# Mutating a nanobody against a halobacterial dehydrogenase

The target is a short-chain dehydrogenase/reductase (SDR) from Halobacteria, possibly one domain of the full protein. Its site spans loops and helices, mixing charged, polar and hydrophobic side chains.

Target sequence: MDLDNRTAVVTGAATGIGRAIALELAEKGANVVVGDVTEEPTLEWEGDQTTVERVRAVGPEARFVETDVSDSDDATVLVDSAASEFGGVDILVNNAGVTTDGAVDETSLEEWRRVQSVNVDGIYHCSRAAAPHLRENDSGRIINIASQRGLLGGATDRKAAYCASKGAAVQLSRQMAVDYGPDSITVNAICPGPVESNMTDLAEEETFIRDNIVTPYIGRPEDIGHVAAFLASDEARYITGHALVVDGGYLVT

The binder is a 122-residue nanobody with the usual three binding loops, CDR1 to CDR3.

Starting sequence: EVQLQASGGGLVQAGGSLRLSCAASGSSIAFYELAWYRQSPGKERELVAKSFLGVTTYADSVKGRFTISNDAAKNTVDLQMNSLKPEDTAVYYCNAVSAWDGAGFDSDVDVWGQGTQVTVSS

Backbone model:
């Protein structure tokens, strides 16, 4: 899967899943523009190297643009910077997202709106800005990072605003696929299941895996990155409007 | 990963003011829901104020008197406490909970700073 000379914009890419996506696209030859509220990674194994530094180490060019995706102007600056610096935008990955706890009646209106403003409106703002640039290509790609929580509710916690926002991401991906298909742009959602984060208790992790996941291991951010790189490639040109679950079998049990 | 250091406690007369500060290291506060809690002797720890990405929530007992604020450049979250009452006497704790989507299989960051004593004399 060769992405040489392509330009990708990845939101929420300072750390975690977004960082892993950015790195995998770069391994395939893409230049990457990292959009996030800060450049600093948060996961222990990531250390203090920025995503931009890691992309440049494998060869392609990279740039960081400080971005709150809930702000329409920030999203426009992010996308236009990528187009200006690298001559266009071929791939948009909408990964930036936030979560909060609570049932519907435990979530304030302001918290509810804040979650939607990032997780839903962020896709809208970035995709709206990117669409003119993606139309200039015959292989444009939009990849929306949703969640298994966009497909089913969670039994072990209350996250109503989050689940609603990820369901919106899934269905928005389908409609955008219909709308942009005539422009040779594919639009897909990735629905991650449990993915490794900072771990402080190996026994708790083992219990979680045993009780909830079909594979004998939890997912890693690069498991999502590999899938995103495939969906961005020419080999995936006939996949659009799909909600691809990457969850170690979490949802089939 | 993220580490929190609370400071600014002390002794103050009723009606006075005090500013608590919580310095974060190891990660940016931009990725977290940040909160101040307090605990009086013999009582459970209670929420005082929280900030979820700019959305603030306050306990009824402090509303209008306390203000939570974030400073991303200094990587701090502060609690400005005005019109202090003896009932505000407690150990105050700052807390960070991951707000970032895709951080892991649980809410794996739920970190507490060391407490700082606030004593309000009548």
């Amino acid at each position: 899967m060769d992405l040489d000379n392509r330009t990708a914009v990845v939101t929420g890419a300072a750390t975690g899943i977004g960082r892993a996506i950015a790195l995998e696209l770069a391994e395939k030859g893409a230049n990457v523009v990292v959009g996030d509220v800060t450049e600093e990674p948060t996961l222990e194994w990531e250390g203090d190297q920025t995503t931009v530094e890691r992309v440049r180490a494998v060869g392609p060019e990279a740039r960081f643009v400080e971005t709150d995706v809930s702000d329409s102007d920030d999203a426009t600056v992010l996308v236009d910077s990528a187009a200006s610096e690298f001559g266009g935008v071929d791939i948009l990955v909408n990964n930036a997202g936030v979560t909060t706890d609570g049932a519907v009646d435990e979530t304030s209106l302001e918290e509810w709106r804040r979650v939607q403003s990032v997780n839903v409106d962020g896709i809208y703002h970035c995709s709206r800005a990117a669409a003119p640039h993606l139309r200039e290509n015959d292989s444009g790609r939009i990849i929306n990072i949703a969640s298994q929580r966009g497909l089913l509710g969670g039994a072990t916690d209350r996250k109503a605003a989050y689940c609603a926002s990820k369901g919106a991401a899934v269905q928005l991906s389908r409609q955008m696929a219909v709308d942009y298909g005539p422009d040779s742009i594919t639009v897909n959602a990735i629905c991650p299941g449990p993915v490794e984060s900072n771990m402080t208790d190996l026994a708790e992790e083992e219990t979680f895996i045993r009780d909830n996941i079909v594979t004998p291991y939890i997912g890693r951010p690069e498991d999502i990155g590999h899938v995103a790189a495939f969906l961005a490639s020419d080999e995936a040109r006939y996949i659009t409007g799909h909600a691809l679950v990457v969850d170690g079998g979490y949802l089939v049990t | 990963e993220v580490q929190l250091q609370a400071s600014g406690g002390g002794l103050v007369q009723a009606g006075g003011s005090l500013r608590l500060s919580c310095a974060a290291s190891g990660s940016s506060i931009a990725f977290y829901e940040l909160a101040w809690y307090r605990q009086s002797p013999g009582k459970e720890r209670e929420l005082v104020a929280k900030s979820f990405l700019g959305v603030t929530t306050y306990a009824d007992s402090v509303k209008g008197r306390f203000t939570i604020s974030n400073d991303a450049a200094k990587n701090t979250v502060d609690l400005q406490m005005n019109s202090l009452k003896p009932e505000d006497t407690a150990v105050y704790y700052c807390n960070a909970v991951s707000a970032w989507d895709g951080a892991g299989f649980d809410s794996d960051v739920d970190v507490w700073g060391q407490g700082t004593q606030v004593t309000v004399s009548s």

Numbering is sequential along each chain, not by an antibody scheme. All structures and binding changes here are computed, with nothing measured at the bench. Each variant is made from, and compared with, the best design so far.

## Variant 1: phenylalanine in place of Tyr32, methionine in place of Asp101

In CDR1, Tyr32 has no steady target contact. In CDR3, Asp101 hydrogen-bonds to the target's Gly97 backbone and Tyr162, and forms a salt bridge with Lys166.

The pair is predicted to weaken binding greatly, leaving no reliable pose. Losing aspartate's polar contacts is the likelier cause, though neither mutation is tested alone.

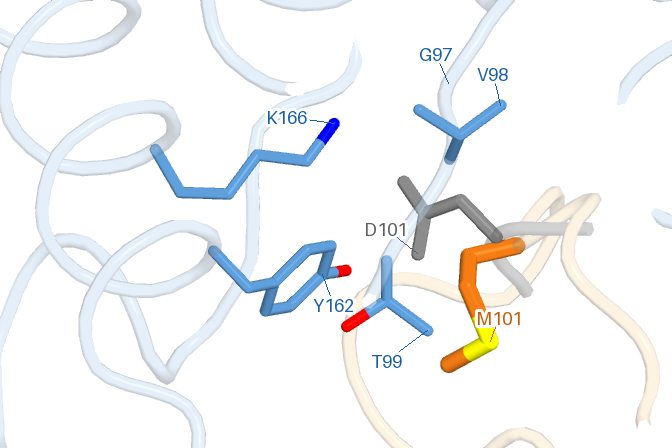
Methionine (orange) in place of binder Asp101 (gray), with target Gly97, Tyr162 and Lys166 (blue). These views use one predicted model apiece and draw its polar contacts as dashes; only those that persist from model to model count as bonds in the text.

## Variant 2: valine in place of Ala99

Ala99, in CDR3, makes a backbone-to-backbone hydrogen bond with target Thr99.

Valine is predicted to strengthen binding and is carried forward. The bond persists, and binder Phe31 gains contact with target Val37. Valine adds no contact itself, so any benefit is probably indirect.

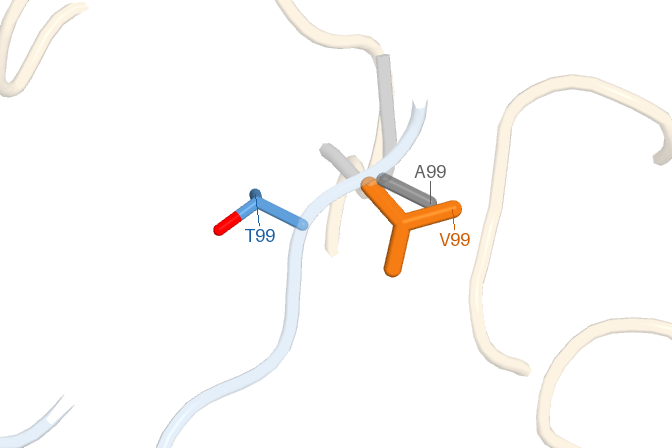
Valine in place of binder Ala99, beside target Thr99.

## Variant 3: glutamate in place of Asp106

Asp106, in CDR3, has no lasting target contact in this design.

Predicted binding is essentially unchanged, so aspartate stays. The longer acid finds no partner either, although some contacts shift elsewhere.

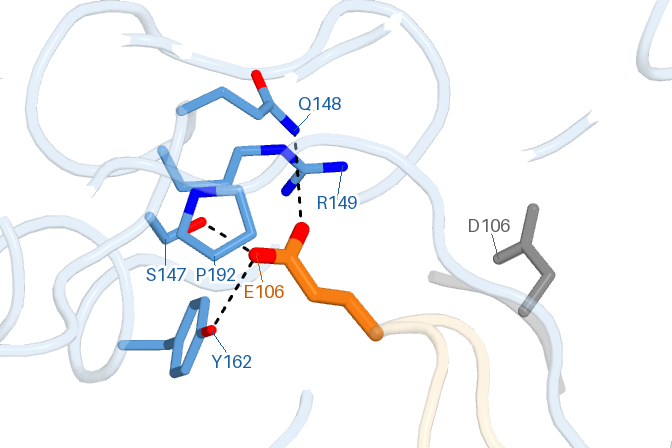
Glutamate in place of binder Asp106, with the old binder overlaid on the new pose, near target Gln148, Arg149 and Tyr162.

## Variant 4: isoleucine in place of Lys50

Lys50, in CDR2, forms a salt bridge with Glu111 on a target helix.

The mutation is predicted to weaken binding. Isoleucine makes no steady contact, and binder Val55 also leaves Glu111. An uncharged side chain presumably cannot hold this acidic partner.

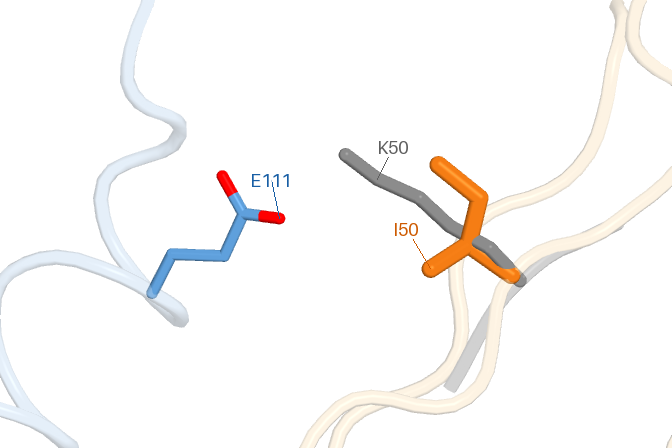
Isoleucine in place of binder Lys50, near target Glu111.

## Variant 5: valine in place of Phe105

Phe105, in CDR3, rests against target Glu205, Phe208 and Ile218.

Predicted binding stays about level, and phenylalanine is retained. Valine only grazes target Ser197, which suggests that the ring's contacts contribute little in this pose.

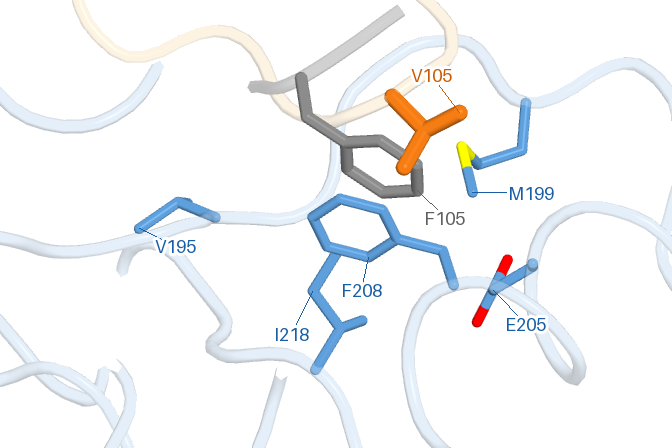
Valine in place of binder Phe105, with target Glu205, Phe208 and Ile218.

## Variant 6: arginine in place of Trp100, tyrosine in place of Phe105

In CDR3, Trp100 lies against target Gly12 and Thr15, while Phe105 meets Glu205, Phe208 and Ile218.

Together these are predicted to strengthen binding, and both are kept. Arg100 still touches Thr15 and adds a salt bridge with target Asp36. Tyr105 contacts target Pro194, Met199, Phe208 and Ile218. Charge pairing and altered packing could each explain the gain.

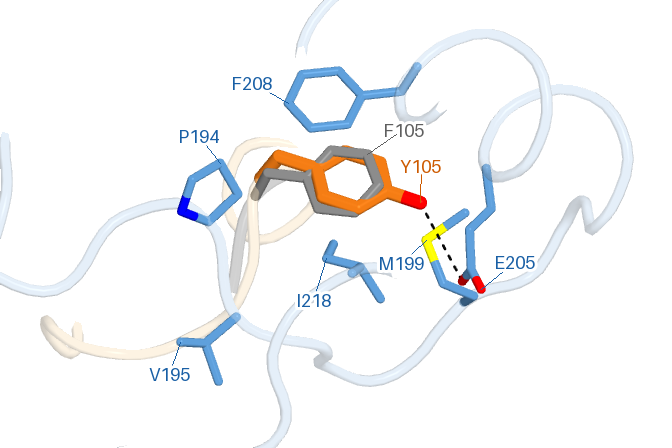
Tyrosine in place of binder Phe105, among target Pro194, Met199, Phe208 and Ile218.

## Variant 7: asparagine in place of Glu33, alanine in place of Val99, leucine in place of Ser107

Glu33, in CDR1, sits near the like-charged target Glu111. In CDR3, Val99 bonds to the target's Thr99 backbone, and Ser107 brushes Ser197.

The combination is predicted to strengthen binding and becomes the best design so far, undoing the earlier valine mutation. The pose shifts. Asn33 hydrogen-bonds to target Thr100 and the Thr99 backbone, Ala99 keeps its backbone bond, and Leu107 settles against target Met199, Phe208 and Ile218. Binder Lys50 also gains a bond to Thr100. Relieved repulsion, new hydrogen bonds and hydrophobic burial may all contribute.

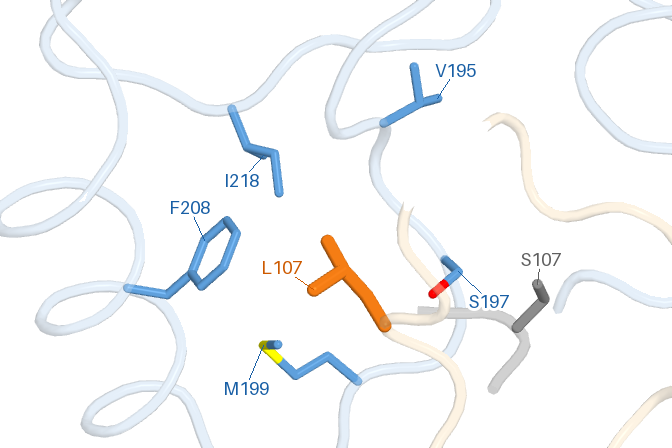
Leucine in place of binder Ser107, with the old binder overlaid on the new pose, near target Met199, Phe208 and Ile218.

## Variant 8: phenylalanine in place of Lys50, asparagine in place of Asp108

Lys50 now engages target Thr100 and Glu111. Asp108, in CDR3, hydrogen-bonds to target Ser197.

A large weakening of binding is predicted. Phe50 only skims Glu111, Asn108 lies loosely along target Asn198 to Thr200, and binder Asn33 loses its hydrogen bonds. Removing lysine fits the isoleucine result, but Asn108 may share responsibility.

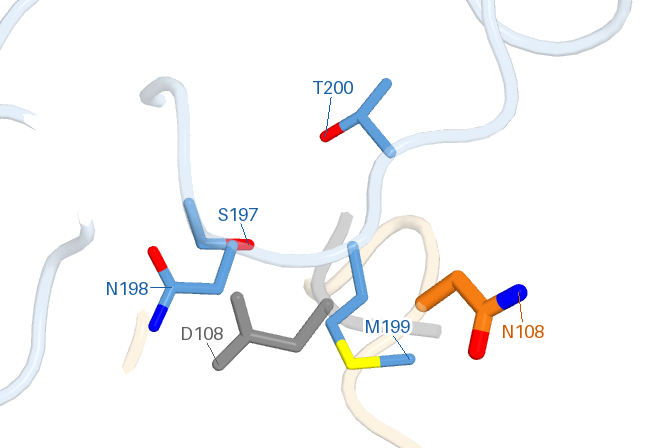
Asparagine in place of binder Asp108, beside target Ser197 to Thr200.

## Variant 9: leucine in place of Ser28, phenylalanine in place of Leu107

Ser28, in CDR1, lightly touches target Glu40. Leu107 covers target Met199, Phe208 and Ile218.

These mutations are predicted to weaken binding sharply. Leu28 finds no partner, and Phe107 meets the same residues as leucine, so local contacts explain little. Farther away, binder Asn33 and Lys50 lose bonds to target Thr99 and Thr100 respectively, perhaps because the binder seats differently.

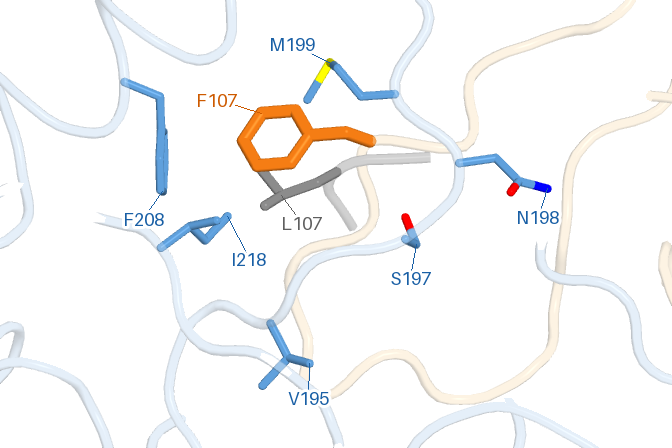
Phenylalanine in place of binder Leu107, against target Met199, Phe208 and Ile218.

## Variant 10: asparagine in place of Phe52, tyrosine in place of Val55

In CDR2, Phe52 nestles between the target's Val98–Thr100 loop and helix residues Glu111, Arg114 and Val115. Val55 touches target Glu110 and Glu111.

The variant is predicted to weaken binding. Asn52 hydrogen-bonds to the target's Asp101 and Glu111 but loses Val98, Thr99, Arg114 and Val115, while Tyr55 adds contact with Arg114. The new contacts probably cannot make up for the missing ring.

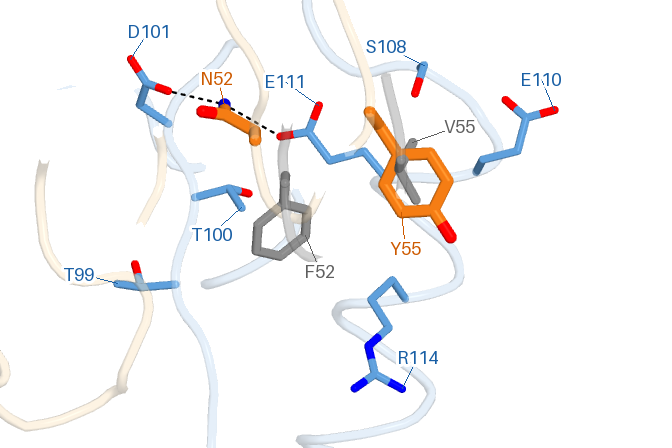
Asparagine in place of binder Phe52 and tyrosine in place of Val55, near target Thr100, Asp101, Glu111 and Arg114.

## Variant 11: glycine in place of Asn33

Asn33 hydrogen-bonds to target Thr100 and the Thr99 backbone.

Glycine is predicted to weaken binding severely. It makes no steady contact, and binder Lys50 also loses its bond to Thr100. Glycine, like asparagine, avoids repelling target Glu111, so asparagine's value likely includes its hydrogen bonds, although added backbone flexibility could also matter.

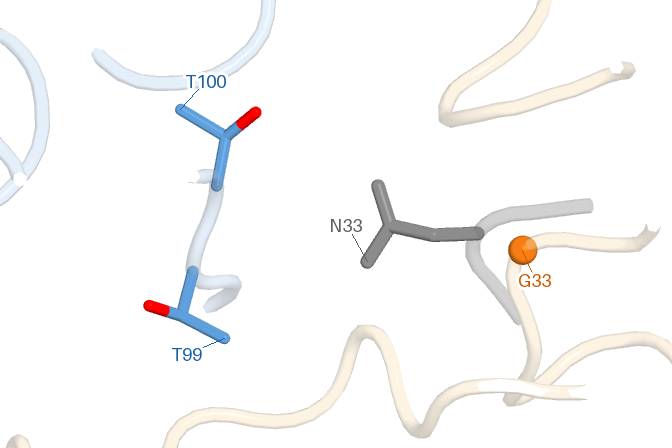
Glycine in place of binder Asn33, beside target Thr99 and Thr100.

## Variant 12: lysine in place of Phe52

Phe52 spans the target's loop and helix, touching both Val98 and Val115.

The prediction is for much weaker binding. Lys52 forms salt bridges with the target's Asp101 and Glu111, but abandons both valines, and binder Asn33 loses Thr100. Filling this partly hydrophobic space seems to matter more than pairing with nearby charges.

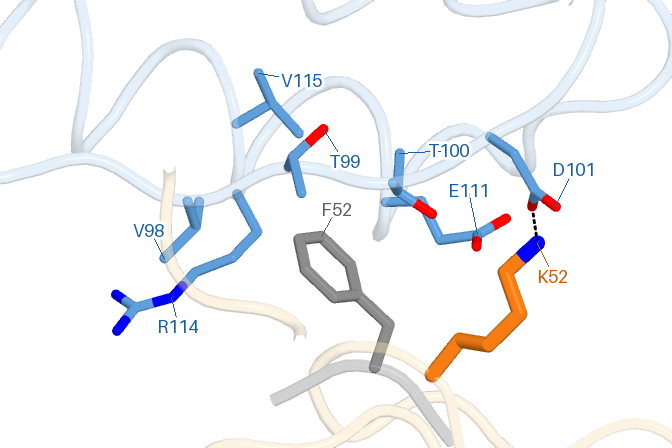
Lysine in place of binder Phe52, with target Val98, Asp101, Glu111 and Val115.

## Variant 13: tyrosine in place of Ser27, tyrosine in place of Phe52, methionine in place of Thr57

Ser27, in CDR1, grazes target Glu40, and Thr57, in CDR2, grazes Ser108 and Glu111. Phe52 occupies its space between loop and helix.

Binding is predicted to weaken greatly. Tyr27 reaches target Thr42, and Met57 meets Glu111. Tyr52 hydrogen-bonds to the target's Thr99 backbone but loses Val98 and Val115, while binder Asn33 loses its bonds. The hydroxyl may displace the ring, though the other mutations prevent a firm conclusion.

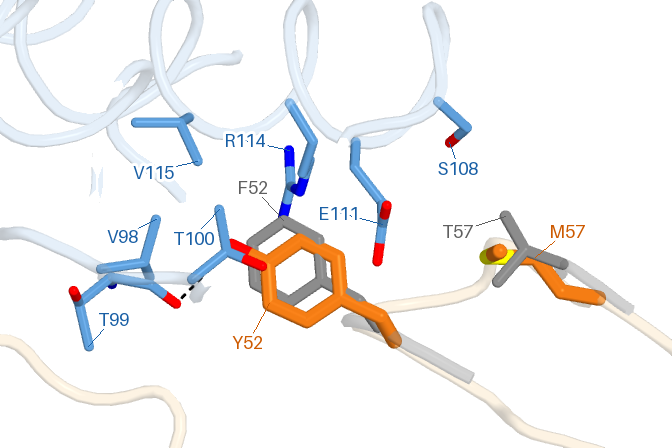
Tyrosine in place of binder Phe52 and methionine in place of Thr57, near target Thr99, Glu111 and Arg114.

## Variant 14: isoleucine in place of Phe52, glycine in place of Ala103

Phe52 contacts the loop and helix as before. Ala103, in CDR3, lightly touches target Ser147, Tyr162, Pro192, Gly193 and Val195.

This pair is predicted to weaken binding substantially. Ile52 retains only target Thr100 and Glu111, and Gly103 remains loosely engaged. Hydrophobicity alone may be insufficient at position 52, although glycine could also loosen CDR3.

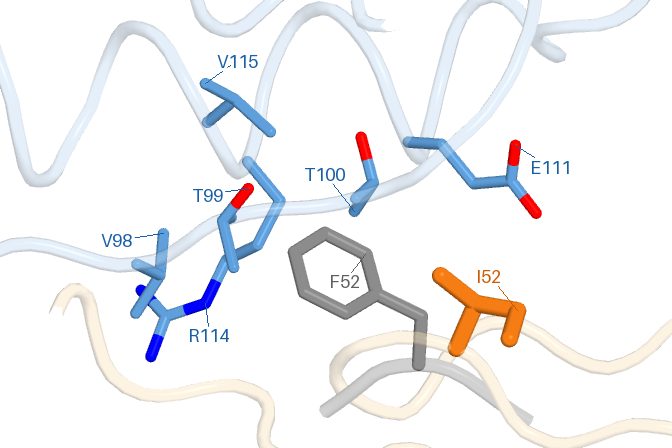
Isoleucine in place of binder Phe52, with target Val98, Thr100, Glu111 and Val115.

## Variant 15: glutamate in place of Asp106

In the current design, Asp106 forms a salt bridge with target Lys159 but lies near the target's acidic Asp101 and Asp157.

Glutamate is predicted to strengthen binding and is kept. It pairs with target Arg149, hydrogen-bonds to Thr156 and touches Phe208, though Asp157 remains close. Binder Ala103 gains a backbone bond with target Val195, and Tyr105 bonds to Ser147. The same mutation made no difference in variant 3, so its extra reach probably pays only with the intervening mutations and shifted pose.

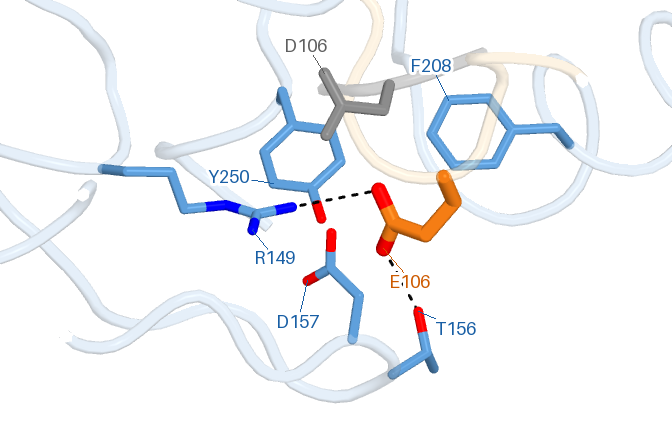
Glutamate in place of binder Asp106, with the old binder overlaid on the new pose, near target Arg149, Thr156, Asp157 and Phe208.

## Variant 16: glutamine in place of Lys50

Lys50 bonds to the target's Thr100 and Asp101 backbone, besides its salt bridge with Glu111.

Glutamine is predicted to weaken binding considerably. It keeps only a hydrogen bond to Glu111, and binder Asn33 loses its bond to Thr100. As with isoleucine and phenylalanine, the missing positive charge is a likely cause.

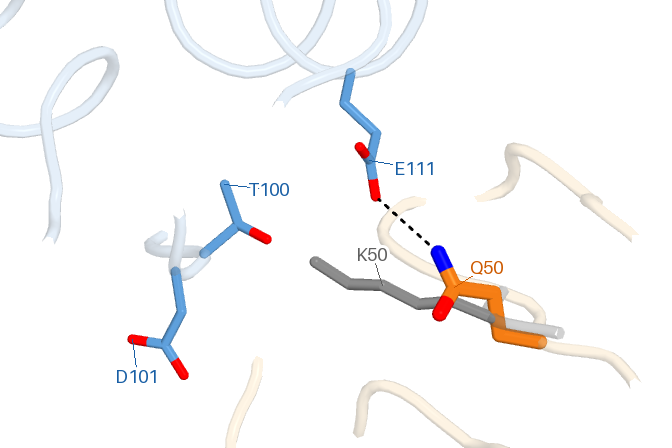
Glutamine in place of binder Lys50, with target Thr100, Asp101 and Glu111.

## The final design

Variant 15 is the best overall, with a confidently modelled interface and far stronger predicted binding than the start. Its mutations are Asn33, Arg100, Tyr105, Glu106 and Leu107.

Final sequence: EVQLQASGGGLVQAGGSLRLSCAASGSSIAFYNLAWYRQSPGKERELVAKSFLGVTTYADSVKGRFTISNDAAKNTVDLQMNSLKPEDTAVYYCNAVSARDGAGYELDVDVWGQGTQVTVSS

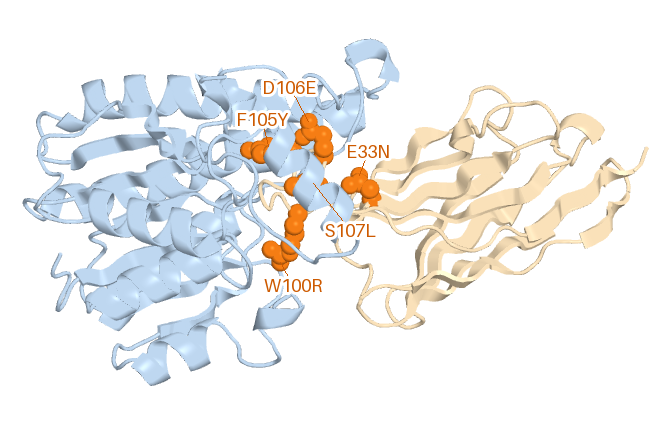
The final complex, with the target pale blue, the binder pale orange and side chains that differ from the start as orange spheres.

## What this target wants

The predictions most clearly favor binder Asn33, Lys50 and Phe52, gathered around the target's Val98–Thr100 loop and Glu111 helix. Position 33 suits a neutral hydrogen-bonding side chain, position 50 a positive charge, and position 52 a nonpolar aromatic ring.

In CDR3, they favor acids at position 101, facing target Lys166, and position 106, where glutamate reaches Arg149. Binder Arg100 pairs with target Asp36, Tyr105 bonds to Ser147 and the Pro192 backbone, and Leu107 covers Phe208 and Ile218. Of these CDR3 choices, only Glu106 is tested alone.

The predictions argue against removing the charge at position 50 or the side chain at 33, and against trading Phe52's packing for polar contacts. New contacts are unlikely to help if the hydrogen bonds to target Thr99 and Thr100 are lost in exchange.